# Editing a nanobody against an XRE-family HTH domain

The target is the XRE-family helix-turn-helix (HTH) domain of a DNA-binding transcriptional regulator from Eubacteriales.

Target sequence: MVREELAKRLKYYREKNGMTVYEVGEAVGKSGKTISAWEVGRGQPDADMLILLCKLYHVRSIADLYGESTPALTSDELSFLEIYRSLNSDGRSKLLERGKELQELGYVKGDIEKMA

Starting nanobody, numbered sequentially along the chain: QVQLVESGGGLVQPGGSLRLSCAASRSIEDLLRVGWYRQAPGKERESVASHLLQTIIEYADSVKGRFTISRDNAKNTVYLQMNSLKPEDTAVYYCTTYDLDRGKASWGQGTQVTVSS

In silico complex, binder last:
């Protein structure tokens, strides 16, 4: 359930920031028992409180707090984007054509192997 | 470090009113939280009212409709207006703040509020 996943992530970020449940409570105006309850899935913060917790835990967004963010790009992916963005429209089309050709030639992830 | 000085406590009859003030030694405008905690004899400290960021106000259920938190950023002062006071409100009231840049809470020395006939 979303509440159980949020609970795990709230605990993770609190511990990552070196804070006790009582210190978090002081920061956001709750008891340490309330913070502990959220971290075991007994209740959950409302939206206003989630915004405060993001600020407190140095998390960029509520989506990141839930673990629903798009994964960060790898260095290889960033390099590819830099090349792509430096090309004109003709260059981008040729790059896409080559990419499709590689897929047809079988240069794809081996997800089928995991099914065997 | 923020120094906090409370004032306005005292003895009052049930149904009476008090206004607590908390003077801060520096700006309170950008703090994550400014608010009030209280501690009754033999009980743990509990949050009474919080002003979170610039716009979010929260109250303990036991004081909703009777207490009002406010602040004057120009004077670096936080207020707690307490109306319709009950014996259960008897406690030491603490002004509290949380500063994200320092990563810690600050607490005043407390002011006694006693509600008794």
């Amino acid at each position: 359930m979303v509440r159980e996943e949020l609970a795990k992530r709230l605990k993770y970020y609190r511990e990552k920031n070196g804070m006790t449940v009582y210190e978090v409570g002081e920061a956001v105006g709750k008891s340490g028992k309330t913070i502990s309850a959220w971290e075991v899935g007994r209740g959950q913060p409302d939206a206003d409180m989630l915004i405060l917790l993001c600020k407190l835990y140095h998390v960029r967004s509520i989506a990141d707090l839930y673990g629903e963010s798009t994964p960060a790009l790898t260095s290889d992916e960033l390099s590819f984007l830099e090349i792509y963005r430096s090309l004109n429209s003709d260059g981008r089309s040729k790059l896409l054509e080559r990419g499709k050709e590689l897929q047809e030639l079988g240069y794809v992830k081996g997800d089928i192997e995991k099914m065997a | 470090q923020v120094q906090l000085v409370e004032s306005g406590g005292g003895l009052v009859q049930p149904g009476g009113s008090l206004r607590l003030s908390c003077a801060a030694s520096r700006s309170i405008e950008d703090l994550l939280r400014v608010g009030w905690y209280r501690q009754a004899p033999g009980k743990e400290r509990e949050s009474v009212a919080s002003h979170l960021l610039q716009t979010i106000i929260e109250y303990a259920d036991s004081v909703k409709g009777r207490f009002t938190i406010s602040r004057d950023n120009a004077k670096n002062t936080v207020y707690l207006q307490m109306n319709s006071l009950k014996p259960e409100d008897t406690a030491v009231y603490y002004c509290t703040t949380y500063d994200l840049d320092r990563g810690k809470a600050s607490w005043g020395q407390g002011t006694q509020v006693t509600v008794s006939s």

All structures and binding effects here are predicted from modelled interfaces, not measured.

## Candidate 1: L32F, T55G and G103R

The starting nanobody is the first template, the design to beat. Its L32, in CDR1, rests against target A27 and K55, while T55 in CDR2 and G103 in CDR3 make no consistent contact. The L32F/T55G/G103R variant looks like a better binder in the prediction and becomes the template.

F32 now covers target A27, V28 and L52, R103 grazes target N17 and M19, and G55 stays clear. The ring's reach across a hydrophobic patch plausibly helps, though no edit is isolated.

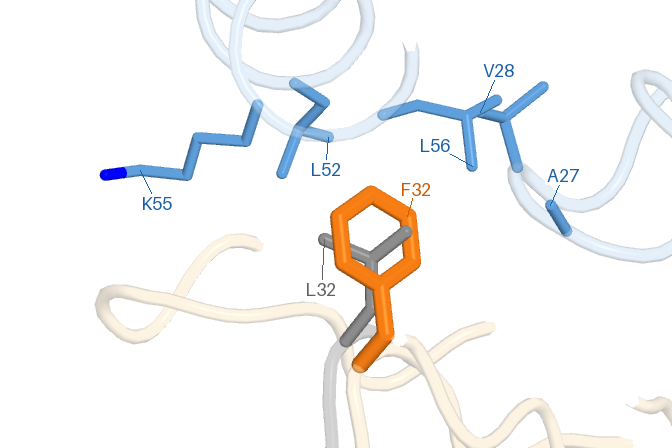
L32F, with the old side chain gray, the new one orange, and target A27, V28, L52, K55 and L56 blue. Only one of the repeated predictions is pictured each time, with dashes for its possible hydrogen bonds; the text follows the consensus of the predictions, so the two can differ.

## Candidate 2: I56F, Y98I and R103A

Binder I56, in CDR2, lies against target D48 and L52. In CDR3, Y98 meets target A27 and L56, and R103 makes only glancing contact. With I56F, Y98I and R103A, the predicted outcome is a steep decline.

No reliable bound structure emerges, so contacts cannot explain the loss.

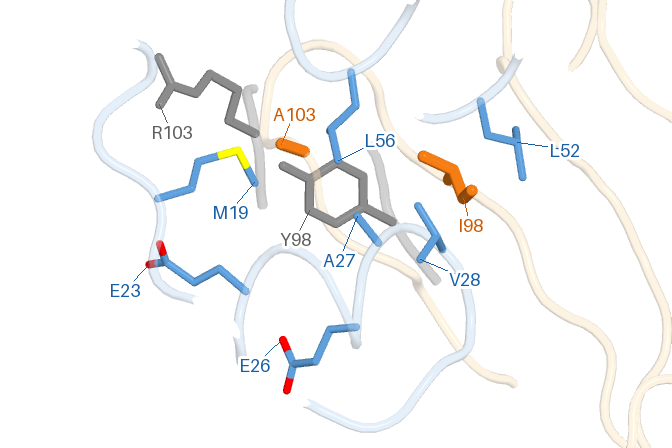
Y98I and R103A near target M19, E26, A27 and L56.

## Candidate 3: R33K, L53F and L100N

R33 in the binder's CDR1 leans on target V28 and G29, L53 in CDR2 brushes target L52 and K55, and L100 in CDR3 touches target L56. The R33K/L53F/L100N variant is expected to bind much worse.

K33 and N100 hydrogen-bond to the target backbone at E26 and K55, respectively, and F53 meets target I51, L52 and K55. However, framework residues Y37 and S47 lose their bonds to the target backbone, suggesting that the new contacts come with a poorer overall fit.

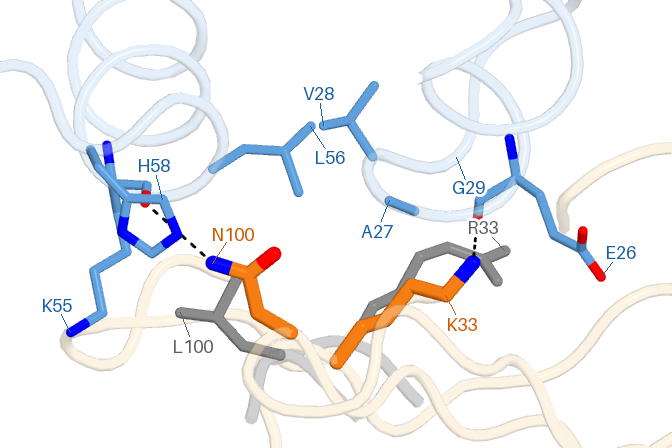
R33K and L100N beside target E26, A27, K55 and L56.

## Candidate 4: L52F and Y98W

Binder L52, in CDR2, touches V28 and the target's own L52, while binder Y98 sits on target A27 and L56. Scoring L52F with Y98W predicts better binding, and both edits join the template.

F52 keeps the leucine's partners, and W98 adds target M19 and E26. Binder F32 reaches target L56, while R33 trades its packing for hydrogen bonds to the backbone of target E26 and A27. Together, the larger rings probably bury more surface, outweighing the lost bond from binder Y37 to target G25.

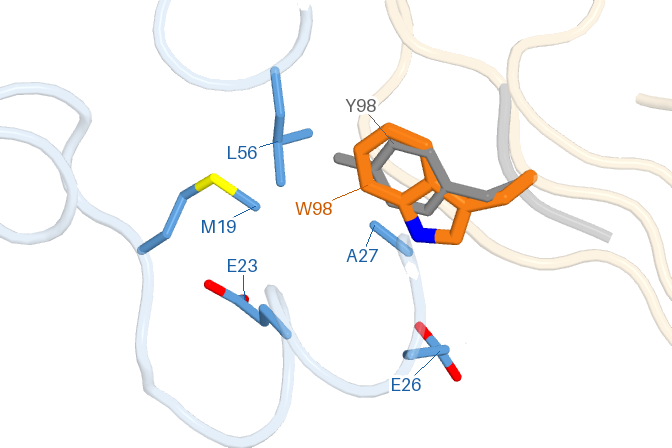
Y98W among target M19, E23, E26, A27 and L56.

## Candidate 5: F32L and A105I

The template's F32 spans target A27, V28, L52 and L56, and A105 in CDR3 touches target E26. The prediction classes F32L/A105I as affinity-reducing.

I105 gains a backbone hydrogen bond to target E26, but L32 retains only target A27. Leucine seems to cover this patch less well than the ring.

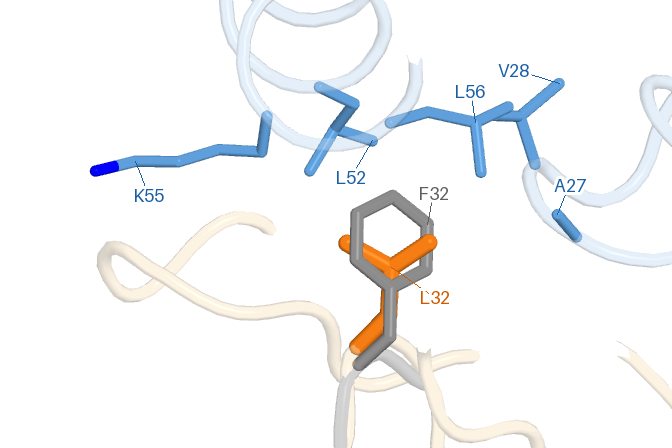
F32L facing target A27, V28, L52 and L56.

## Candidate 6: I56F, W98R and A105R

Binder I56 now contacts target D48, I51 and L52. W98 covers target M19, E26, A27 and L56, sharing E26 with binder A105. The modelled I56F/W98R/A105R variant looks like a far worse binder than the template.

The complex is too uncertain to read. Placing arginine's charge on tryptophan's largely nonpolar site is one possible cost.

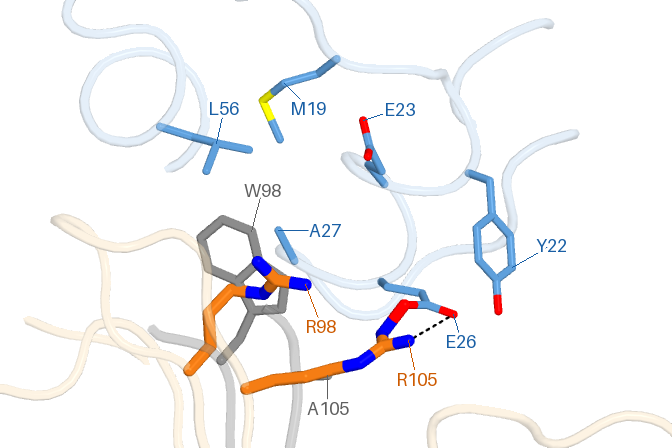
W98R and A105R near target M19, E23, E26 and L56.

## Candidate 7: F52Q and I56P

In CDR2, F52 rests on target V28 and L52, and I56 on target D48, I51 and L52. After F52Q and I56P, the computed result is a large drop in binding.

There is no dependable model of the new contacts. Glutamine may be too polar for this patch, and proline may distort the loop.

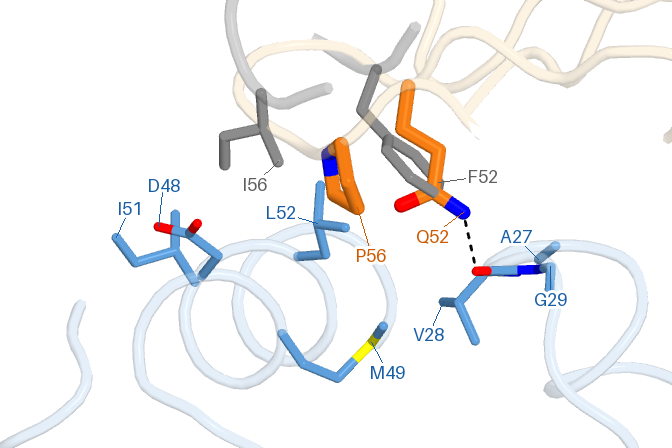
F52Q and I56P with target V28, D48, I51 and L52.

## Candidate 8: R33V and F52L

Binder R33 bonds to the backbone of target E26 and A27, and F52 lies on target V28 and L52. The R33V/F52L variant is predicted to bind far worse.

Its placement on the target is unresolved, though valine's side chain cannot supply arginine's hydrogen bonds, which may contribute.

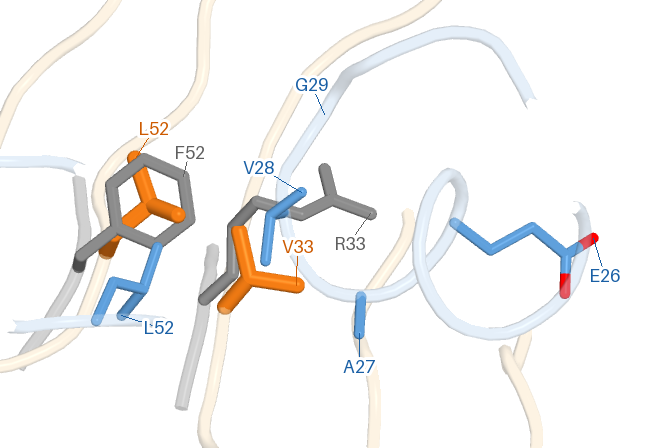
F52L and R33V near target E26, A27, V28 and L52.

## Candidate 9: R33H and F52L

The same two binder residues change: R33, bonded to target E26 and A27, and F52, against target V28 and L52. Scoring R33H with F52L points to much poorer predicted binding.

H33 keeps both backbone bonds and the leucine keeps both partners. Framework bonds appear, while contacts from binder F32 to target L56 and from I56 to target I51 vanish. These mixed changes do not explain so large a loss.

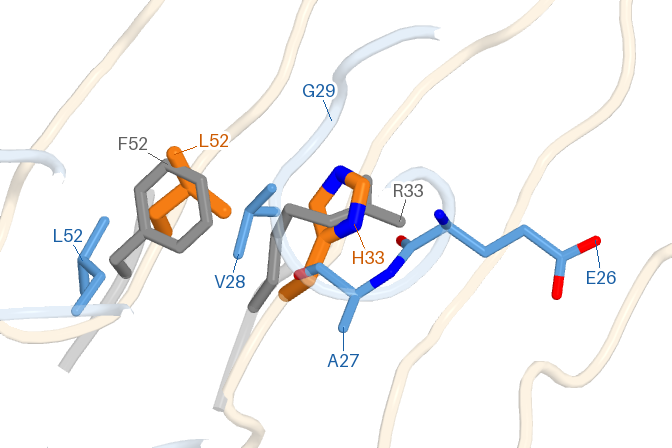
R33H and F52L beside target E26, A27, V28 and L52.

## Candidate 10: F52L and L100H

Binder F52 sits against target V28 and L52, and L100 against target L56. F52L/L100H is computed to be strongly affinity-reducing.

Both replacements keep those partners, H100 adds target H58, and binder R103 forms a salt bridge with target E23. Yet F32 loses target V28 and I56 loses target I51. Binder F52 may support its neighbours' packing, although F52L is never tested alone.

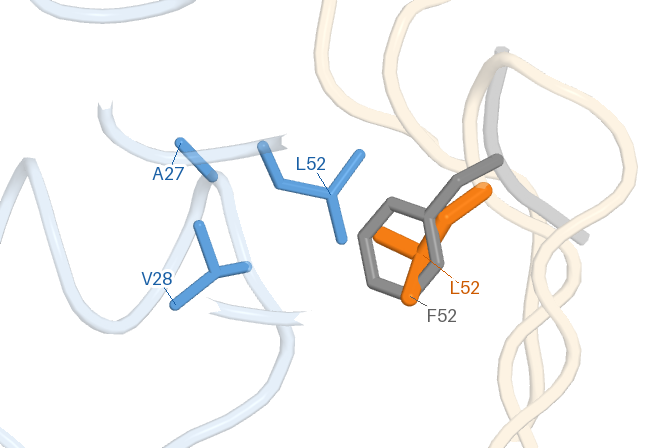
F52L next to target A27, V28 and L52.

## Candidate 11: I56R and W98F

Binder I56 touches target D48, I51 and L52, while W98 spans target M19, E26, A27 and L56. In the model, the I56R/W98F variant looks like a worse binder than the template.

R56 gains a salt bridge and a backbone bond with target D48 but leaves I51. F98 misses target M19, and binder F32 loses target V28 and L56. The charge pair apparently cannot repay the lost hydrophobic contact.

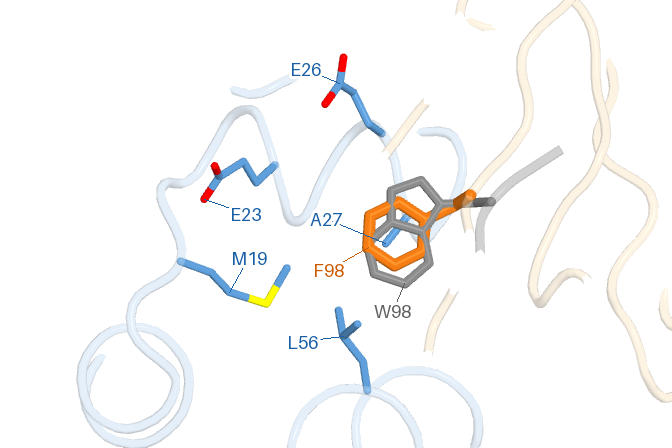
W98F among target M19, E26, A27 and L56.

## Candidate 12: R33A, F52S and L53M

Binder R33 holds the target backbone at E26 and A27, F52 covers target V28 and L52, and L53 skims that same leucine. With R33A, F52S and L53M, predicted binding declines sharply.

A33 only grazes target A27, S52 loses target V28, and M53 stays peripheral. The two small side chains likely leave the interface underfilled and short of hydrogen bonds.

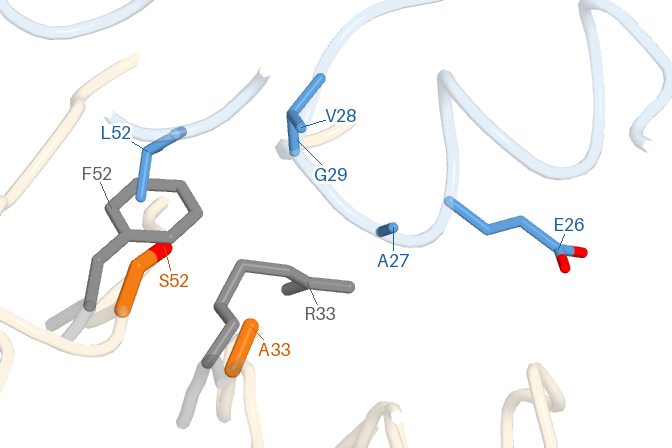
F52S and R33A with target E26, A27, V28 and L52.

## Candidate 13: F32G and R103L

The template's F32 covers target A27, V28, L52 and L56, and R103 bonds to the backbone of target N17. The F32G/R103L variant is expected to bind much more weakly.

No trustworthy complex results. Glycine has no side chain to fill the patch and leucine's cannot hydrogen-bond, so either edit could contribute.

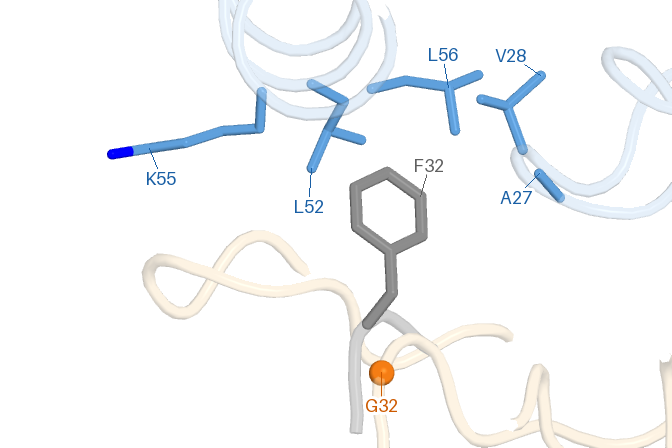
F32G laid onto the template's pose, by target A27, V28, L52 and L56.

## Candidate 14: L53M, I56M and A105Y

Binder L53 brushes target L52, I56 meets target D48, I51 and L52, and A105 touches target E26. Scoring L53M/I56M/A105Y predicts far poorer binding.

M53 remains marginal, and M56 keeps only target D48. Y105 bonds to the backbone of target E26, a residue that binder W98 no longer touches. Lost CDR2 packing and crowding by the tyrosine are both plausible causes.

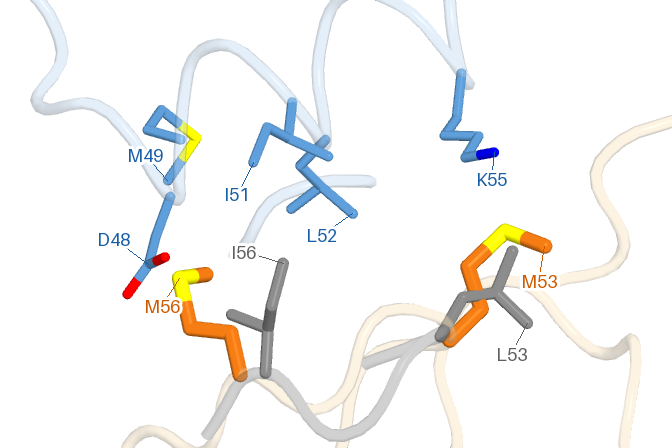
I56M and L53M near target D48, I51, L52 and K55.

## Candidate 15: R33K, I56V and W98Y

Binder R33 bonds to target E26 and A27, I56 rests on target D48, I51 and L52, and W98 stretches from target M19 to L56. R33K/I56V/W98Y is classed as lowering predicted affinity.

K33 keeps one backbone bond, V56 reaches only target D48, and Y98 loses target M19 and E26. Each swap is conservative but smaller, and the lost reach probably adds up.

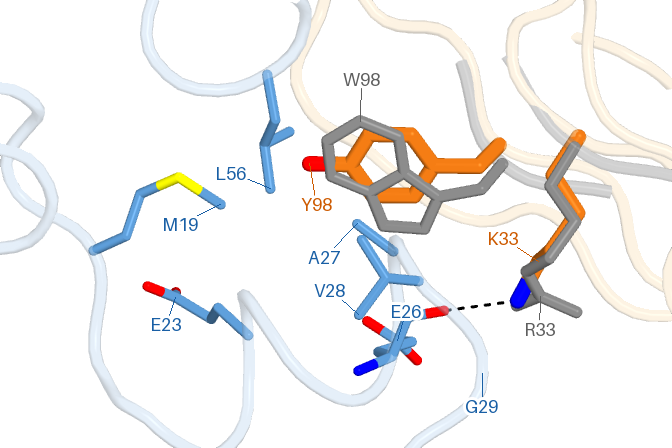
W98Y and R33K beside target M19, E26, A27 and L56.

## Candidate 16: I56D and E58L

In CDR2, I56 contacts target D48, I51 and L52, while E58 forms a salt bridge with target K30, close to the target's acidic D46. The I56D/E58L variant looks like a much worse binder in the prediction.

D56 loses the packing and sits near negatively charged target D48, and L58 merely skims target V28 and M49. Repulsion and the missing salt bridge likely add to the cost.

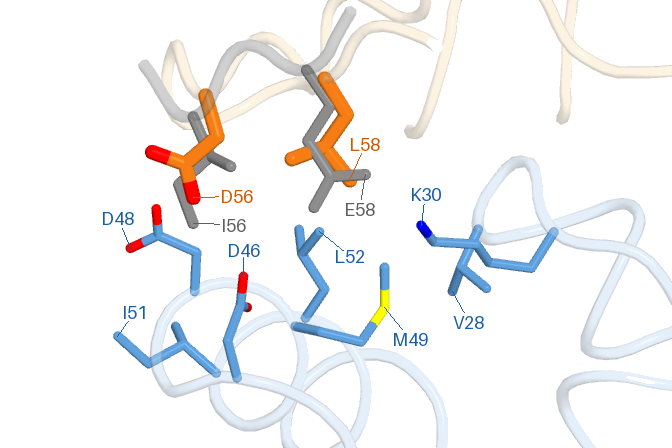
I56D and E58L with target K30, D46, D48 and M49.

## Candidate 17: R33E and Q54Y

Binder R33 bonds to the backbone of target E26 and A27, and Q54 in CDR2 lightly touches target I51 and K55. For R33E with Q54Y, the computed outcome is a large decline.

The binding geometry is unclear, but glutamate cannot donate hydrogen bonds to backbone carbonyls as arginine can, which may matter.

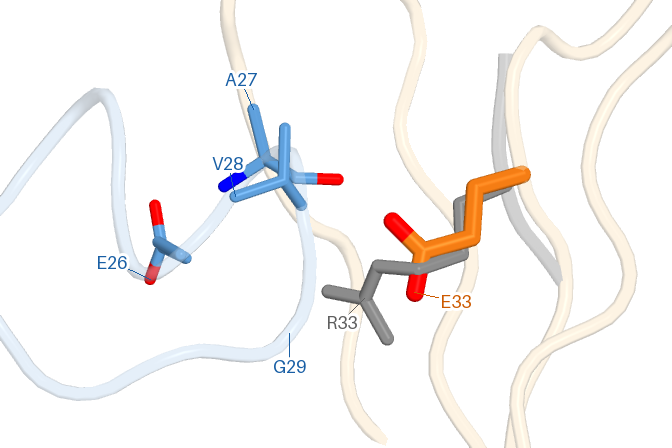
R33E laid onto the template's pose, by target E26, A27, V28 and G29.

## Candidate 18: F52I and L100R

Binder F52 contacts target V28 and L52, and L100 contacts target L56. The F52I/L100R variant is predicted to bind far worse.

The modelling yields no convincing arrangement. Isoleucine may fill the ring's space poorly, and arginine may be unwelcome near target K55.

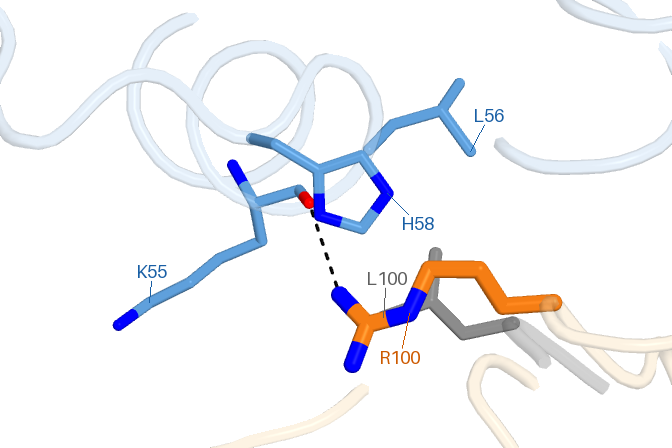
L100R near target K55, L56 and H58.

## Candidate 19: F32L and R103G

Binder F32 lies across target A27, V28, L52 and L56, and R103 bonds to the backbone of target N17. Scoring F32L with R103G predicts poorer binding.

L32 touches target A27, K55 and L56 but misses V28 and L52, and G103 makes no lasting contact. Leucine misses the same two residues in candidate 5, suggesting that the ring's reach matters.

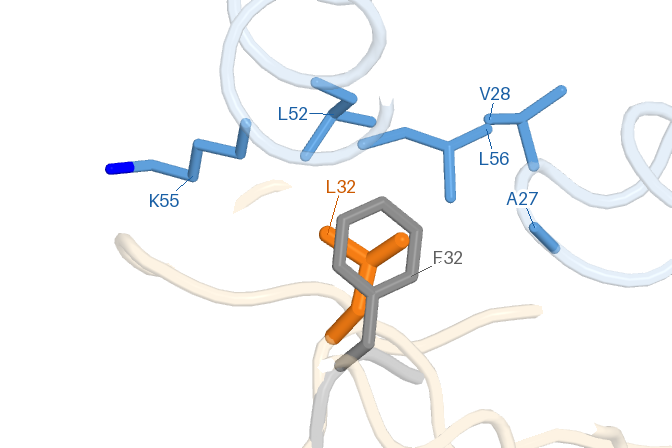
F32L beside target A27, V28, L52, K55 and L56.

## The final design: L32F, L52F, T55G, Y98W and G103R

Candidate 4, which carries forward the edits of candidate 1, is the best overall. It is predicted to bind far better than the starting nanobody, with moderate confidence in its modelled interface.

Final sequence: QVQLVESGGGLVQPGGSLRLSCAASRSIEDLFRVGWYRQAPGKERESVASHFLQGIIEYADSVKGRFTISRDNAKNTVYLQMNSLKPEDTAVYYCTTWDLDRRKASWGQGTQVTVSS

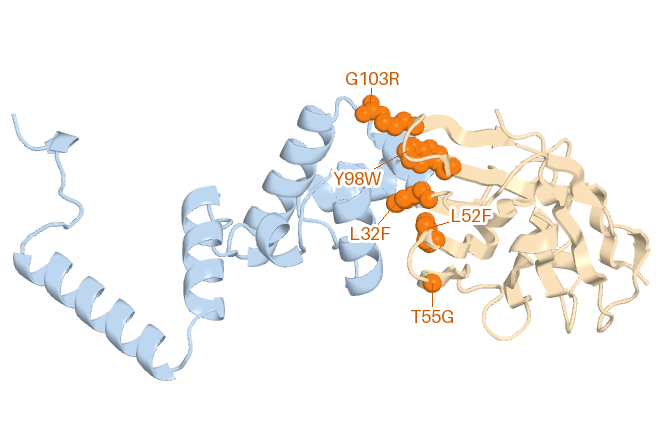
The final complex, with the target pale blue, the binder pale orange and side chains that differ from the start as orange spheres.

## What this target wants from a binder

Because edits always come in groups, preferences at single positions are inferences. The predictions favor large aromatics on the target's hydrophobic helical surface: phenylalanines at binder positions 32 and 52, which share target V28 and L52, and tryptophan at 98, reaching from target M19 to L56. Aliphatic I56 and L100 on the binder extend that packing.

Around this core, they favor a hydrogen-bond donor, R33, for the backbone of target E26 and A27, and an acidic E58 opposite target K30. The best design also keeps a small A105 beside target E26, and R103 bonded to target N17.

The predictions disfavor shrinking the three aromatics, putting polar or charged side chains in place of the hydrophobic ones, and setting an acid beside target D48. Extra hydrogen bonds or salt bridges do not appear to make up for lost packing in the core.